The target was a sugar transferase from Actinomycetes, possibly just one domain of the full protein, and the binder was a 114-residue nanobody.

Target sequence: MRAPATRVAVVTVVRGRTDHLARQRRVLAAGPPVGHVVVGMGEDPVTDGEGPPTRVLTVPAPGPLPLAAARNAGAVAALADGATLLVFLDVDCLPGDDLVDGYRHAAARRPDALLCGPVTYLPAGVLPEQDLHRHTDPHPARPAPADGTLVAEPRRELFWSLSFAVTADAWRTGGGFCEDYAGYGGEDTDFALSCGLDLVWVGGAHAYHQHHPPARTDPARIAEIVGNARLFHTRWGWWPMAGWLRELHAAGAVEFDPRRDVLRVG

Starting nanobody: QVQLVESGGGLVQAGGSLRLSCAASGSSFSYKLAGWYRQAPGKQRELVAAIYRSGTAFYADSVKGRFTLSRDNAKNTVYLQMNSLKPEDTAVYYCNVGNGREYWGQGTQVTVSS

In silico complex, binder last:
Amino acid sequence: MRAPATRVAVVTVVRGRTDHLARQRRVLAAGPPVGHVVVGMGEDPVTDGEGPPTRVLTVPAPGPLPLAAARNAGAVAALADGATLLVFLDVDCLPGDDLVDGYRHAAARRPDALLCGPVTYLPAGVLPEQDLHRHTDPHPARPAPADGTLVAEPRRELFWSLSFAVTADAWRTGGGFCEDYAGYGGEDTDFALSCGLDLVWVGGAHAYHQHHPPARTDPARIAEIVGNARLFHTRWGWWPMAGWLRELHAAGAVEFDPRRDVLRVG
Amino acid sequence: QVQLVESGGGLVQAGGSLRLSCAASGSSFSYKLAGWYRQAPGKQRELVAAIYRSGTAFYADSVKGRFTLSRDNAKNTVYLQMNSLKPEDTAVYYCNVGNGREYWGQGTQVTVSS
């Protein structure tokens, strides 16, 4: 019996964002061989044009965007295609030249870990498709270890879902995202806490986040944030996203007082 | 300790049906992800179907429309209804579950005679 080869699938969930997706797919096609699982939320994604070999799914989204369910659907589709390493990239993330191989090498060393590479946020008007390393400016909120190094992170709440990798075995161990979360916030922190995997920063596995204007927070989005925070609090006994909730409180959009265990819209 | 008990395998003629079940025992069972894999002699283990706690299910292309996966969360049991069985479905079928830790069943043989 021969050892199984590493087969990488990139999982991207999407609603709209046709230009972001097209650019991501062109960059992936220029890199190491991967499969691409693209999951449309409430609509079929547009995947015509240049890209890696691609599997398309669509999940229902009659209300808030089902990010957790969409990532879960993409993962099991990738597993059914024989993937041994899953790489999750948000649709606005471009893989650096070394992202895929960096995750593959990290997974060989830490097959039981939740692997996260560093991220650079690209300025407005910067739309690279090659030589992405020329734009590297790692986001200061997350570690960016030296290329080729792995650093364990005991604070699992620092996990970002915008770029991460996990082996097929580790995904099965973790059991996927909690699908009770819908819309914005909480699902990735819950995943990091519940999956039973150590969080590891992967130097050199760099993602480049394409600029988009900041989303304005409307009442429906605030309701999603509050609902997900309440779900998280029920599950874990503390309030997630506290910085964001404090900003919403200061803006008068919510009442948030963790000392009195209070969170409500208004 | 968690123990997975698989049942429902056996010998069946082509076109027939079988229902596999996988029941979990032990103190920590709220599965987030459960599924069935199969391995035929000389082949790699492949995913057949998987189901999340929500009831969302995925099927390999080779079994879509013929197999139905369901779960009873109250009983910690996952079921695979296999209809219109083909000789190509002959394999050992393994239950797999995860929620912070991964568990595999010992496997149950399904043999489909032509």
């Amino acid at each position: 019996m021969r050892a199984p080869a590493t087969r990488v699938a990139v999982v991207t969930v999407v609603r709209g964002r046709t230009d972001h997706l097209a650019r991501q797919r062109r960059v992936l096609a220029a890199g190491p061989p991967v499969g691409h699982v693209v999951v449309g939320m409430g609509e079929d994604p547009v995947t015509d044009g240049e890209g890696p070999p691609t599997r398309v799914l669509t999940v229902p989204a009659p209300g808030p965007l089902p990010l957790a369910a969409a990532r879960n659907a993409g993962a099991v589709a990738a597993l059914a295609d024989g993937a041994t390493l899953l790489v999750f990239l948000d649709v606005d993330c471009l893989p650096g030249d070394d992202l895929v191989d960096g995750y593959r090498h990290a997974a060989a060393r830490r097959p039981d870990a939740l692997l996260c590479g560093p991220v650079t946020y690209l300025p407005a008007g910067v739309l690279p498709e090659q030589d992405l390393h020329r734009h590297t400016d790692p986001h200061p909120a997350r570690p960016a270890p030296a290329d080729g190094t792995l650093v364990a992170e005991p604070r699992r709440e620092l996990f970002w879902s915008l770029s991460f990798a996990v082996t097929a075995d580790a995904w099965r161990t973790g059991g996927g995202f909690c699908e009770d979360y819908a819309g914005y916030g909480g699902e990735d922190t819950d995943f990091a806490l519940s999956c039973g995997l150590d969080l590891v920063w992967v130097g050199g596995a760099h993602a480049y986040h394409q600029h988009h204007p900041p989303a304005r927070t409307d009442p429906a989005r605030i309701a999603e944030i509050v609902g997900n925070a309440r779900l998280f609090h029920t599950r874990w006994g503390w309030w997630p996203m506290a910085g964001w909730l404090r900003e919403l409180h200061a803006a008068g959009a919510v009442e948030f007082d963790p000392r009195r265990d209070v969170l409500r819209v208004g | 300790q968690v123990q997975l008990v698989e049942s429902g395998g056996g010998l069946v003629q082509a076109g027939g049906s079988l229902r596999l079940s996988c029941a979990a025992s032990g103190s920590s069972f709220s599965y987030k992800l459960a599924g069935w894999y199969r391995q035929a002699p000389g082949k790699q283990r492949e995913l057949v179907a998987a189901i999340y706690r929500s009831g969302t299910a995925f099927y390999a292309d080779s079994v879509k429309g013929r197999f139905t996966l369901s779960r009873d969360n109250a009983k910690n049991t996952v079921y695979l209804q296999m209809n219109s069985l083909k000789p190509e479905d002959t394999a050992v079928y393994y239950c797999n579950v995860g929620n912070g830790r991964e568990y595999w069943g010992q496997g149950t043989q399904v043999t489909v005679s032509s």

The site combined a largely hydrophobic helix face (Ala69 to Ala80), a neighboring strand (Arg55 to Val59), and a stretch from Trp171 to Asp180 that passes through exposed glycine backbone and ends in two acids. Residues are numbered sequentially along each chain, without an antibody numbering scheme. All structures and binding effects here are computed, so experiments might tell a different story.

Round 1 tried G98L in the nanobody's CDR3, which was predicted to strengthen binding and became the working design. Like the glycine before it, Leu98 only grazed the target around Thr173 and Gly175, so its own contacts hardly explain the gain. The pose shifted, however. The binder's Ser30 picked up hydrogen bonds to the target's Asp180 and Arg235, while framework residue Tyr37 lost hold of the target's Arg172.

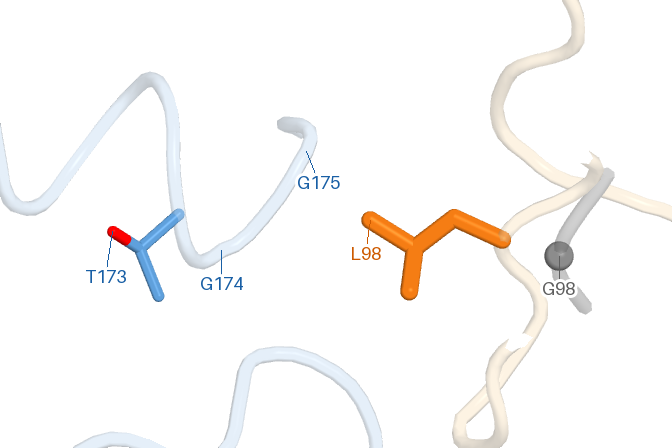
G98L beside the target's Thr173, Gly174 and Gly175, with the old binder laid onto the new pose, the old side chain gray, the new one orange and target residues blue. The close-ups each come from a single predicted structure, whose polar contacts are dashed; the discussion ignores those that don't recur across predictions.

In round 2, Y52I in CDR2 came out far behind in the prediction. Tyr52 had rested against the target's Asn72, Gly175 and Glu179 and hydrogen-bonded to the Gly175 backbone. Isoleucine has neither that reach nor a hydroxyl, but the complex could not be modelled reliably, leaving the cause uncertain.

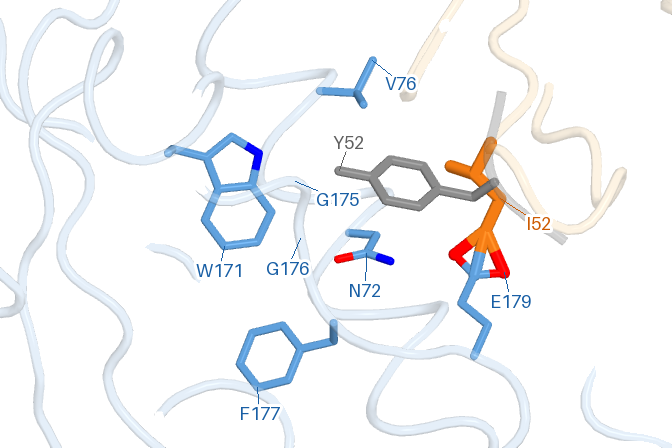
Y52I, with target residues including Asn72, Gly175 and Glu179.

Round 3 brought N99D in CDR3, which was predicted to strengthen binding and was kept. Asn99 had hydrogen-bonded to the target's Arg235, and aspartate turned that link into a salt bridge. Adding a complementary charge with almost no change in shape is the likely explanation. Next door, Leu98 also settled against the target's Gly175.

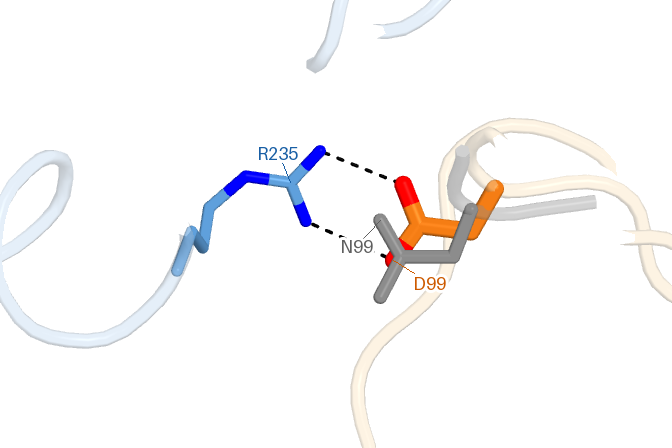
N99D and the target's Arg235.

L33I+Y52G, in round 4, came out ahead in the prediction, and both mutations joined the working design. In CDR1, residue 33 moved from the target's Gly175 to Asn72. Gly52 gave up the tyrosine's hydrogen bonds to Trp171 and Gly175, retaining just a faint contact with Glu179. The pose shifted, bringing the binder's Leu47 and Ala50 against the target's Ala80 and Val76. Removing the ring may have let the nanobody sit better on the helix, though neither mutation was tested alone.

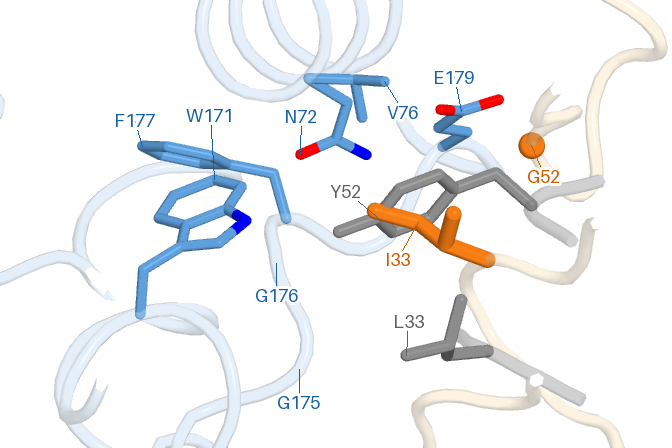
L33I+Y52G, with target residues including Asn72, Val76, Trp171, Gly175 and Glu179.

Round 5 tested T56I in CDR2, which left predicted binding about the same and was not kept. Thr56 already touched the target's Val59, and isoleucine extended that contact to Pro60 and Ala69. Extra hydrophobic contact at this spot apparently counted for little.

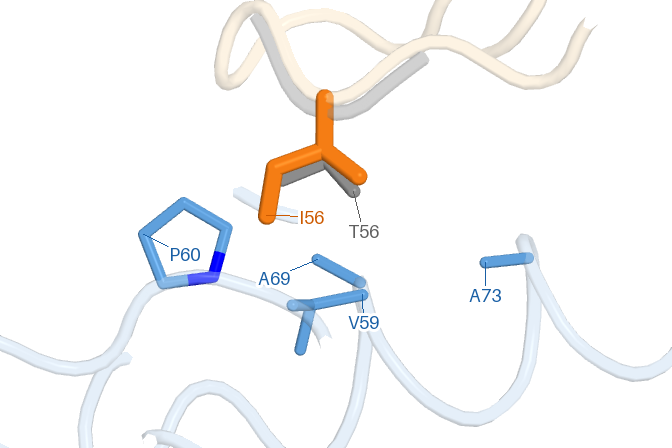
T56I among the target's Val59, Pro60, Ala69 and Ala73.

In round 6, K32R+G52T was predicted to weaken binding greatly. In CDR1, arginine kept the lysine's hydrogen bond to the target's Gly176 backbone, but lost the one to Ser194 and lay near the positive Arg235. Thr52 reached the target's Ala73, while the binder's Arg53 and Ser54 both lost their backbone hydrogen bonds to Glu179. Either charge repulsion or a disturbed CDR2 could have been responsible.

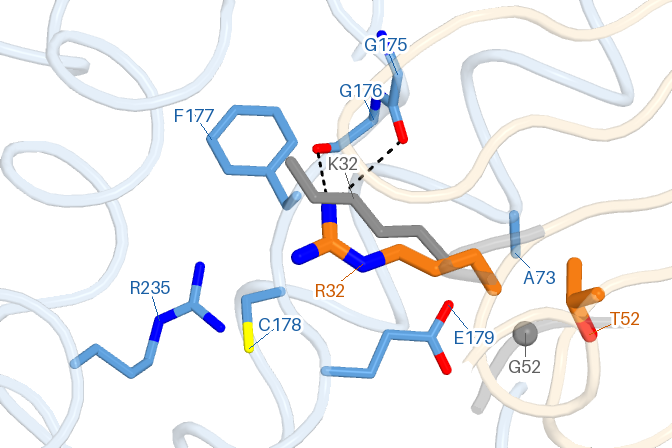
K32R+G52T, with target residues including Ala73, Gly176, Glu179 and Arg235.

G52I followed in round 7 and fell far behind in the prediction. Gly52 had scarcely met the target, and with isoleucine there no dependable pose emerged. The surrounding binder may have left too little room for a branched side chain, but there were no contacts to confirm it.

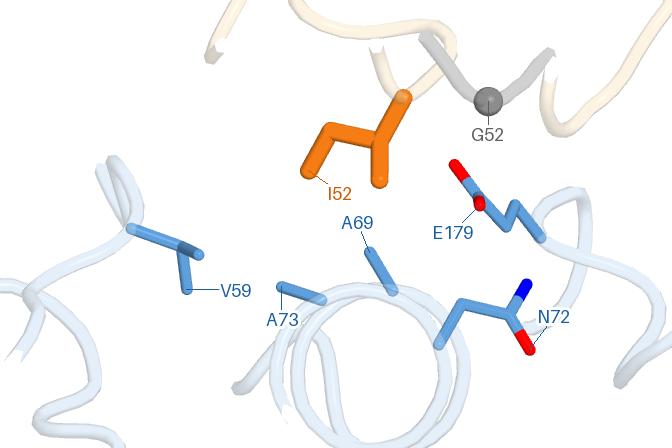
G52I, with target residues including Ala69, Asn72, Ala73 and Glu179.

Round 8 combined two CDR2 mutations, S54R+F58H, and predicted binding was much weaker. Ser54 had held the target's Glu179 through both side chain and backbone, while Phe58 had covered Leu57, Val76, Ala77 and Ala80. The variant could not be placed with confidence. Arginine may have been too long for the serine's niche despite its favorable charge, or histidine too polar for the hydrophobic patch.

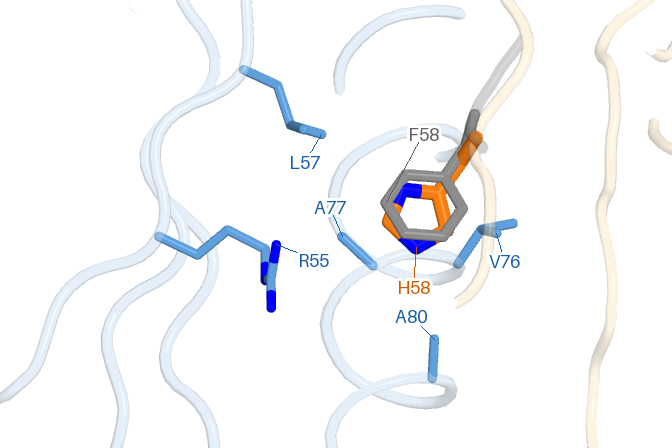
F58H facing the target's Arg55, Leu57, Val76, Ala77 and Ala80.

Round 9's F58V+R101G was predicted to strengthen binding, and the pair was carried forward. Valine gave up the target's Leu57 and Ala80 but kept Val76 and Ala77 and added Ala73, staying hydrophobic with less bulk. In CDR3, Arg101 had made little contact, whereas Gly101 formed a backbone-to-backbone hydrogen bond with the target's Thr173, perhaps helped by glycine's flexibility. The binder's Glu102 lost its salt bridge to Arg172. Either mutation could have supplied the gain.

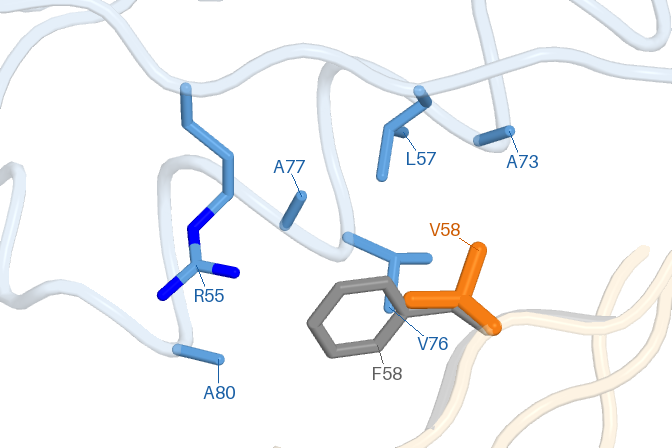
F58V, with target residues including Ala73, Val76 and Ala77.

Round 10 returned to G52I, which came out ahead in the prediction and entered the working design. Where glycine had only brushed the target's Glu179, isoleucine nestled against Ala69, Asn72, Ala73 and Glu179. The binder's Tyr37 regained its hydrogen bond to Arg172, and its Tyr59 backbone bonded to Arg55, although Lys32 let go of Ser194.

The same mutation had fared badly in round 7, and only F58V+R101G separated the two backgrounds. Since residues 52 and 58 faced the same helix, a plausible reading is that shrinking Phe58 allowed a fit that could accommodate isoleucine. Phe58 had also been present for Y52I in round 2.

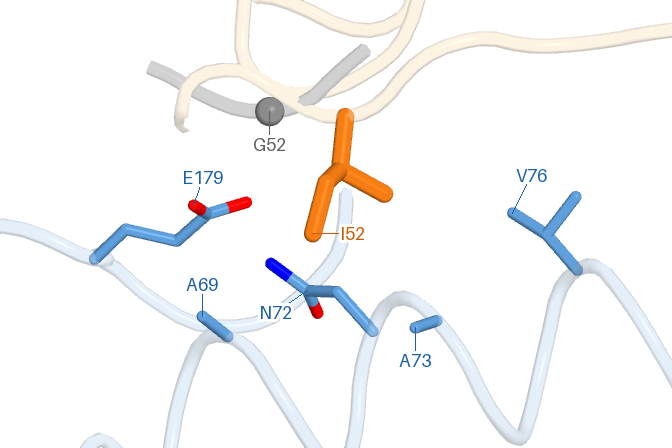
G52I among the target's Ala69, Asn72, Ala73, Val76 and Glu179.

In round 11, V58W+E102I was predicted to weaken binding sharply. Val58 had sat on the target's Val76 and Ala77, and Glu102 in CDR3 had by then recovered its salt bridge to Arg172. No trustworthy pose was found for the variant. Tryptophan could have crowded the helix, and isoleucine could not pair with a charge, but the two effects were not separated.

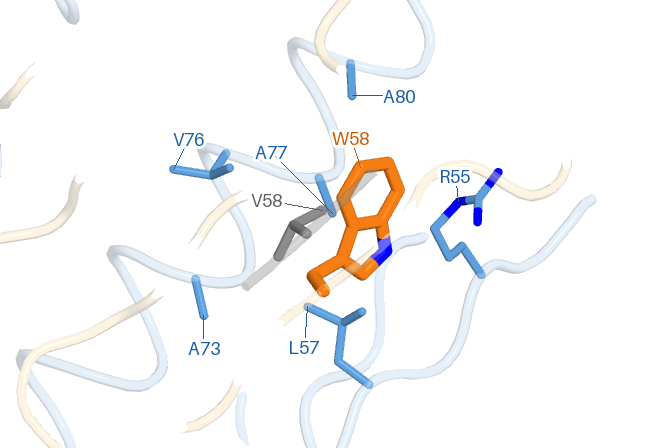
V58W, with target residues including Ala73, Val76, Ala77 and Ala80.

Round 12 paired K32R+I52T and landed far behind in the prediction. Arg32 preserved the lysine's contacts with the target's Gly176 and Phe177 and added Cys178, again close to Arg235. Thr52 still touched Asn72 and Ala73 but no longer Ala69 or Glu179. The binder also lost the backbone hydrogen bonds from Arg53 to Glu179 and from Tyr59 to Arg55, suggesting that CDR2 had loosened.

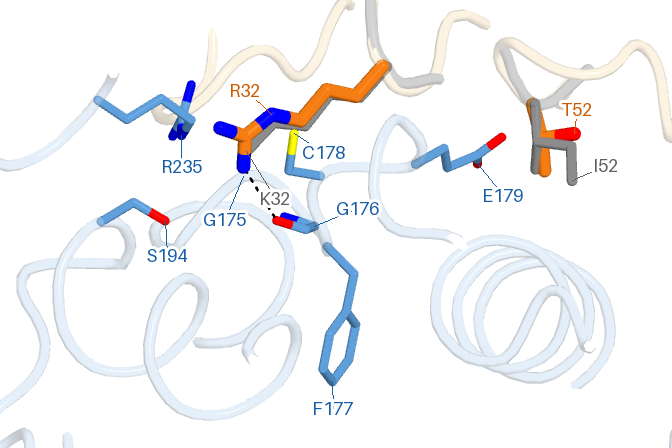
K32R+I52T, with target residues including Gly176, Phe177, Cys178, Glu179 and Arg235.

Y59V+L98V, in round 13, was predicted to weaken binding. At the end of CDR2, Val59 lost the backbone hydrogen bond that Tyr59 had made to the target's Arg55. Valine has the same backbone groups, so the tyrosine may have helped to position the chain. Val98 touched the target's Arg172 and Gly175 just as leucine had, while the binder's Lys32 slipped off Phe177. The contacts point tentatively to position 59.

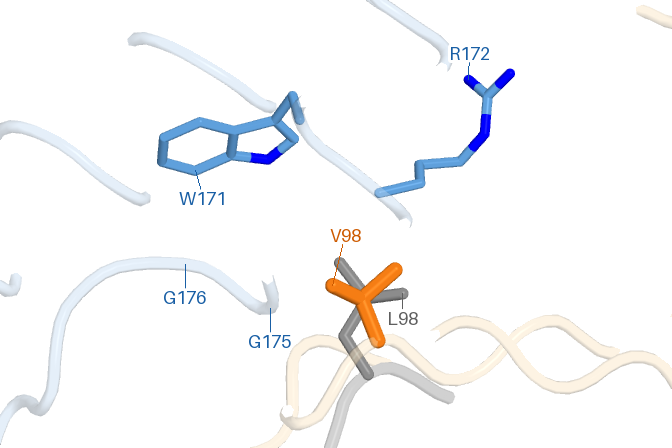
L98V near the target's Trp171, Arg172, Gly175 and Gly176.

Round 14 tested K32R alone, which came out roughly level in the prediction, so lysine stayed. Arginine maintained the hydrogen bond to the target's Gly176 backbone and the contact with Phe177. Its added contact with Cys178 and its closeness to Arg235 either offset each other or mattered little. That cast suspicion on Thr52 in rounds 6 and 12.

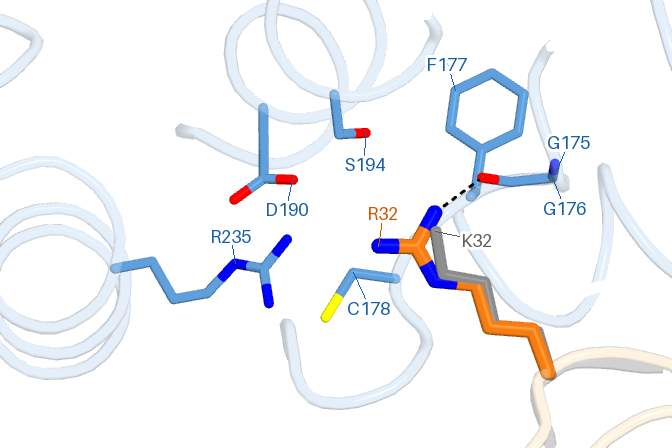
K32R, with target residues including Gly176, Phe177, Cys178 and Arg235.

In round 15, I52T alone was predicted to weaken binding greatly. Of the isoleucine's four partners on the target, threonine retained only Asn72. The binder's Leu47 also came off Val76, and Arg53 again lost its backbone hydrogen bond to Glu179. This was enough to account for round 12. Threonine is branched like isoleucine but shorter and polar, so it probably intruded on the helix without filling the space usefully.

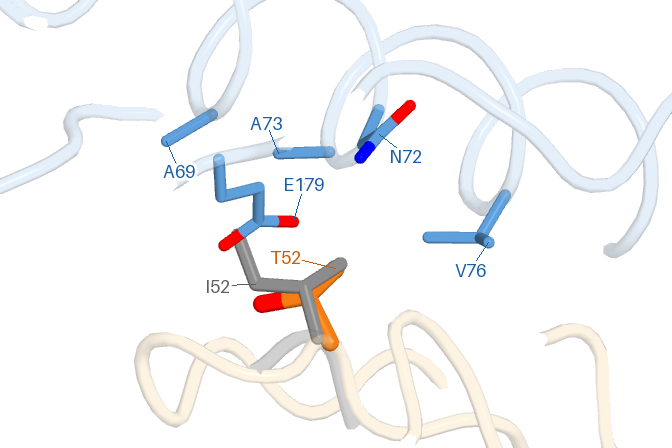
I52T among the target's Ala69, Asn72, Ala73, Val76 and Glu179.

The best design overall was the one from round 10, which differed from the start by L33I+Y52I+F58V+G98L+N99D+R101G. It came out far ahead of the starting nanobody in the prediction, with a confidently modelled interface.

Final nanobody: QVQLVESGGGLVQAGGSLRLSCAASGSSFSYKIAGWYRQAPGKQRELVAAIIRSGTAVYADSVKGRFTLSRDNAKNTVYLQMNSLKPEDTAVYYCNVLDGGEYWGQGTQVTVSS

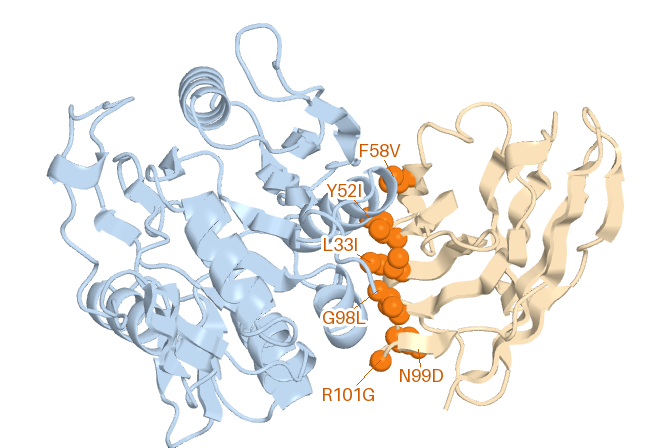
The whole final complex, with the target pale blue, the binder pale orange and the side chains that differ from the start as orange spheres.

The predictions favor a binder that covers this target's helix, from Ala69 to Ala80, with modestly sized hydrophobic side chains: Ile33, Leu47, Ala50, Ile52 and Val58. Position 52 was especially sensitive and is best chosen together with its surroundings. Isoleucine helped only after F58V+R101G, and threonine fared poorly in every design that carried it.

Around that patch, the predictions favor complementary polar groups. The binder's Arg53 and Ser54 held the target's Asp180 and Glu179, Tyr59 and Asp61 held Arg55, and Tyr37 and Glu102 held Arg172. Lysine or arginine at position 32 could bond to the Gly176 backbone, while Leu98 lay against Arg172 and Gly175. Aspartate was preferred to asparagine at 99, although its salt bridge to Arg235 was absent from the final model.

Extra hydrophobic bulk at binder position 56 brought no predicted benefit. The clearest thing to avoid is threonine at 52. On the weaker evidence of paired mutations, the predictions also argue against histidine or tryptophan at 58, and against giving up Ser54, Tyr59 or Glu102.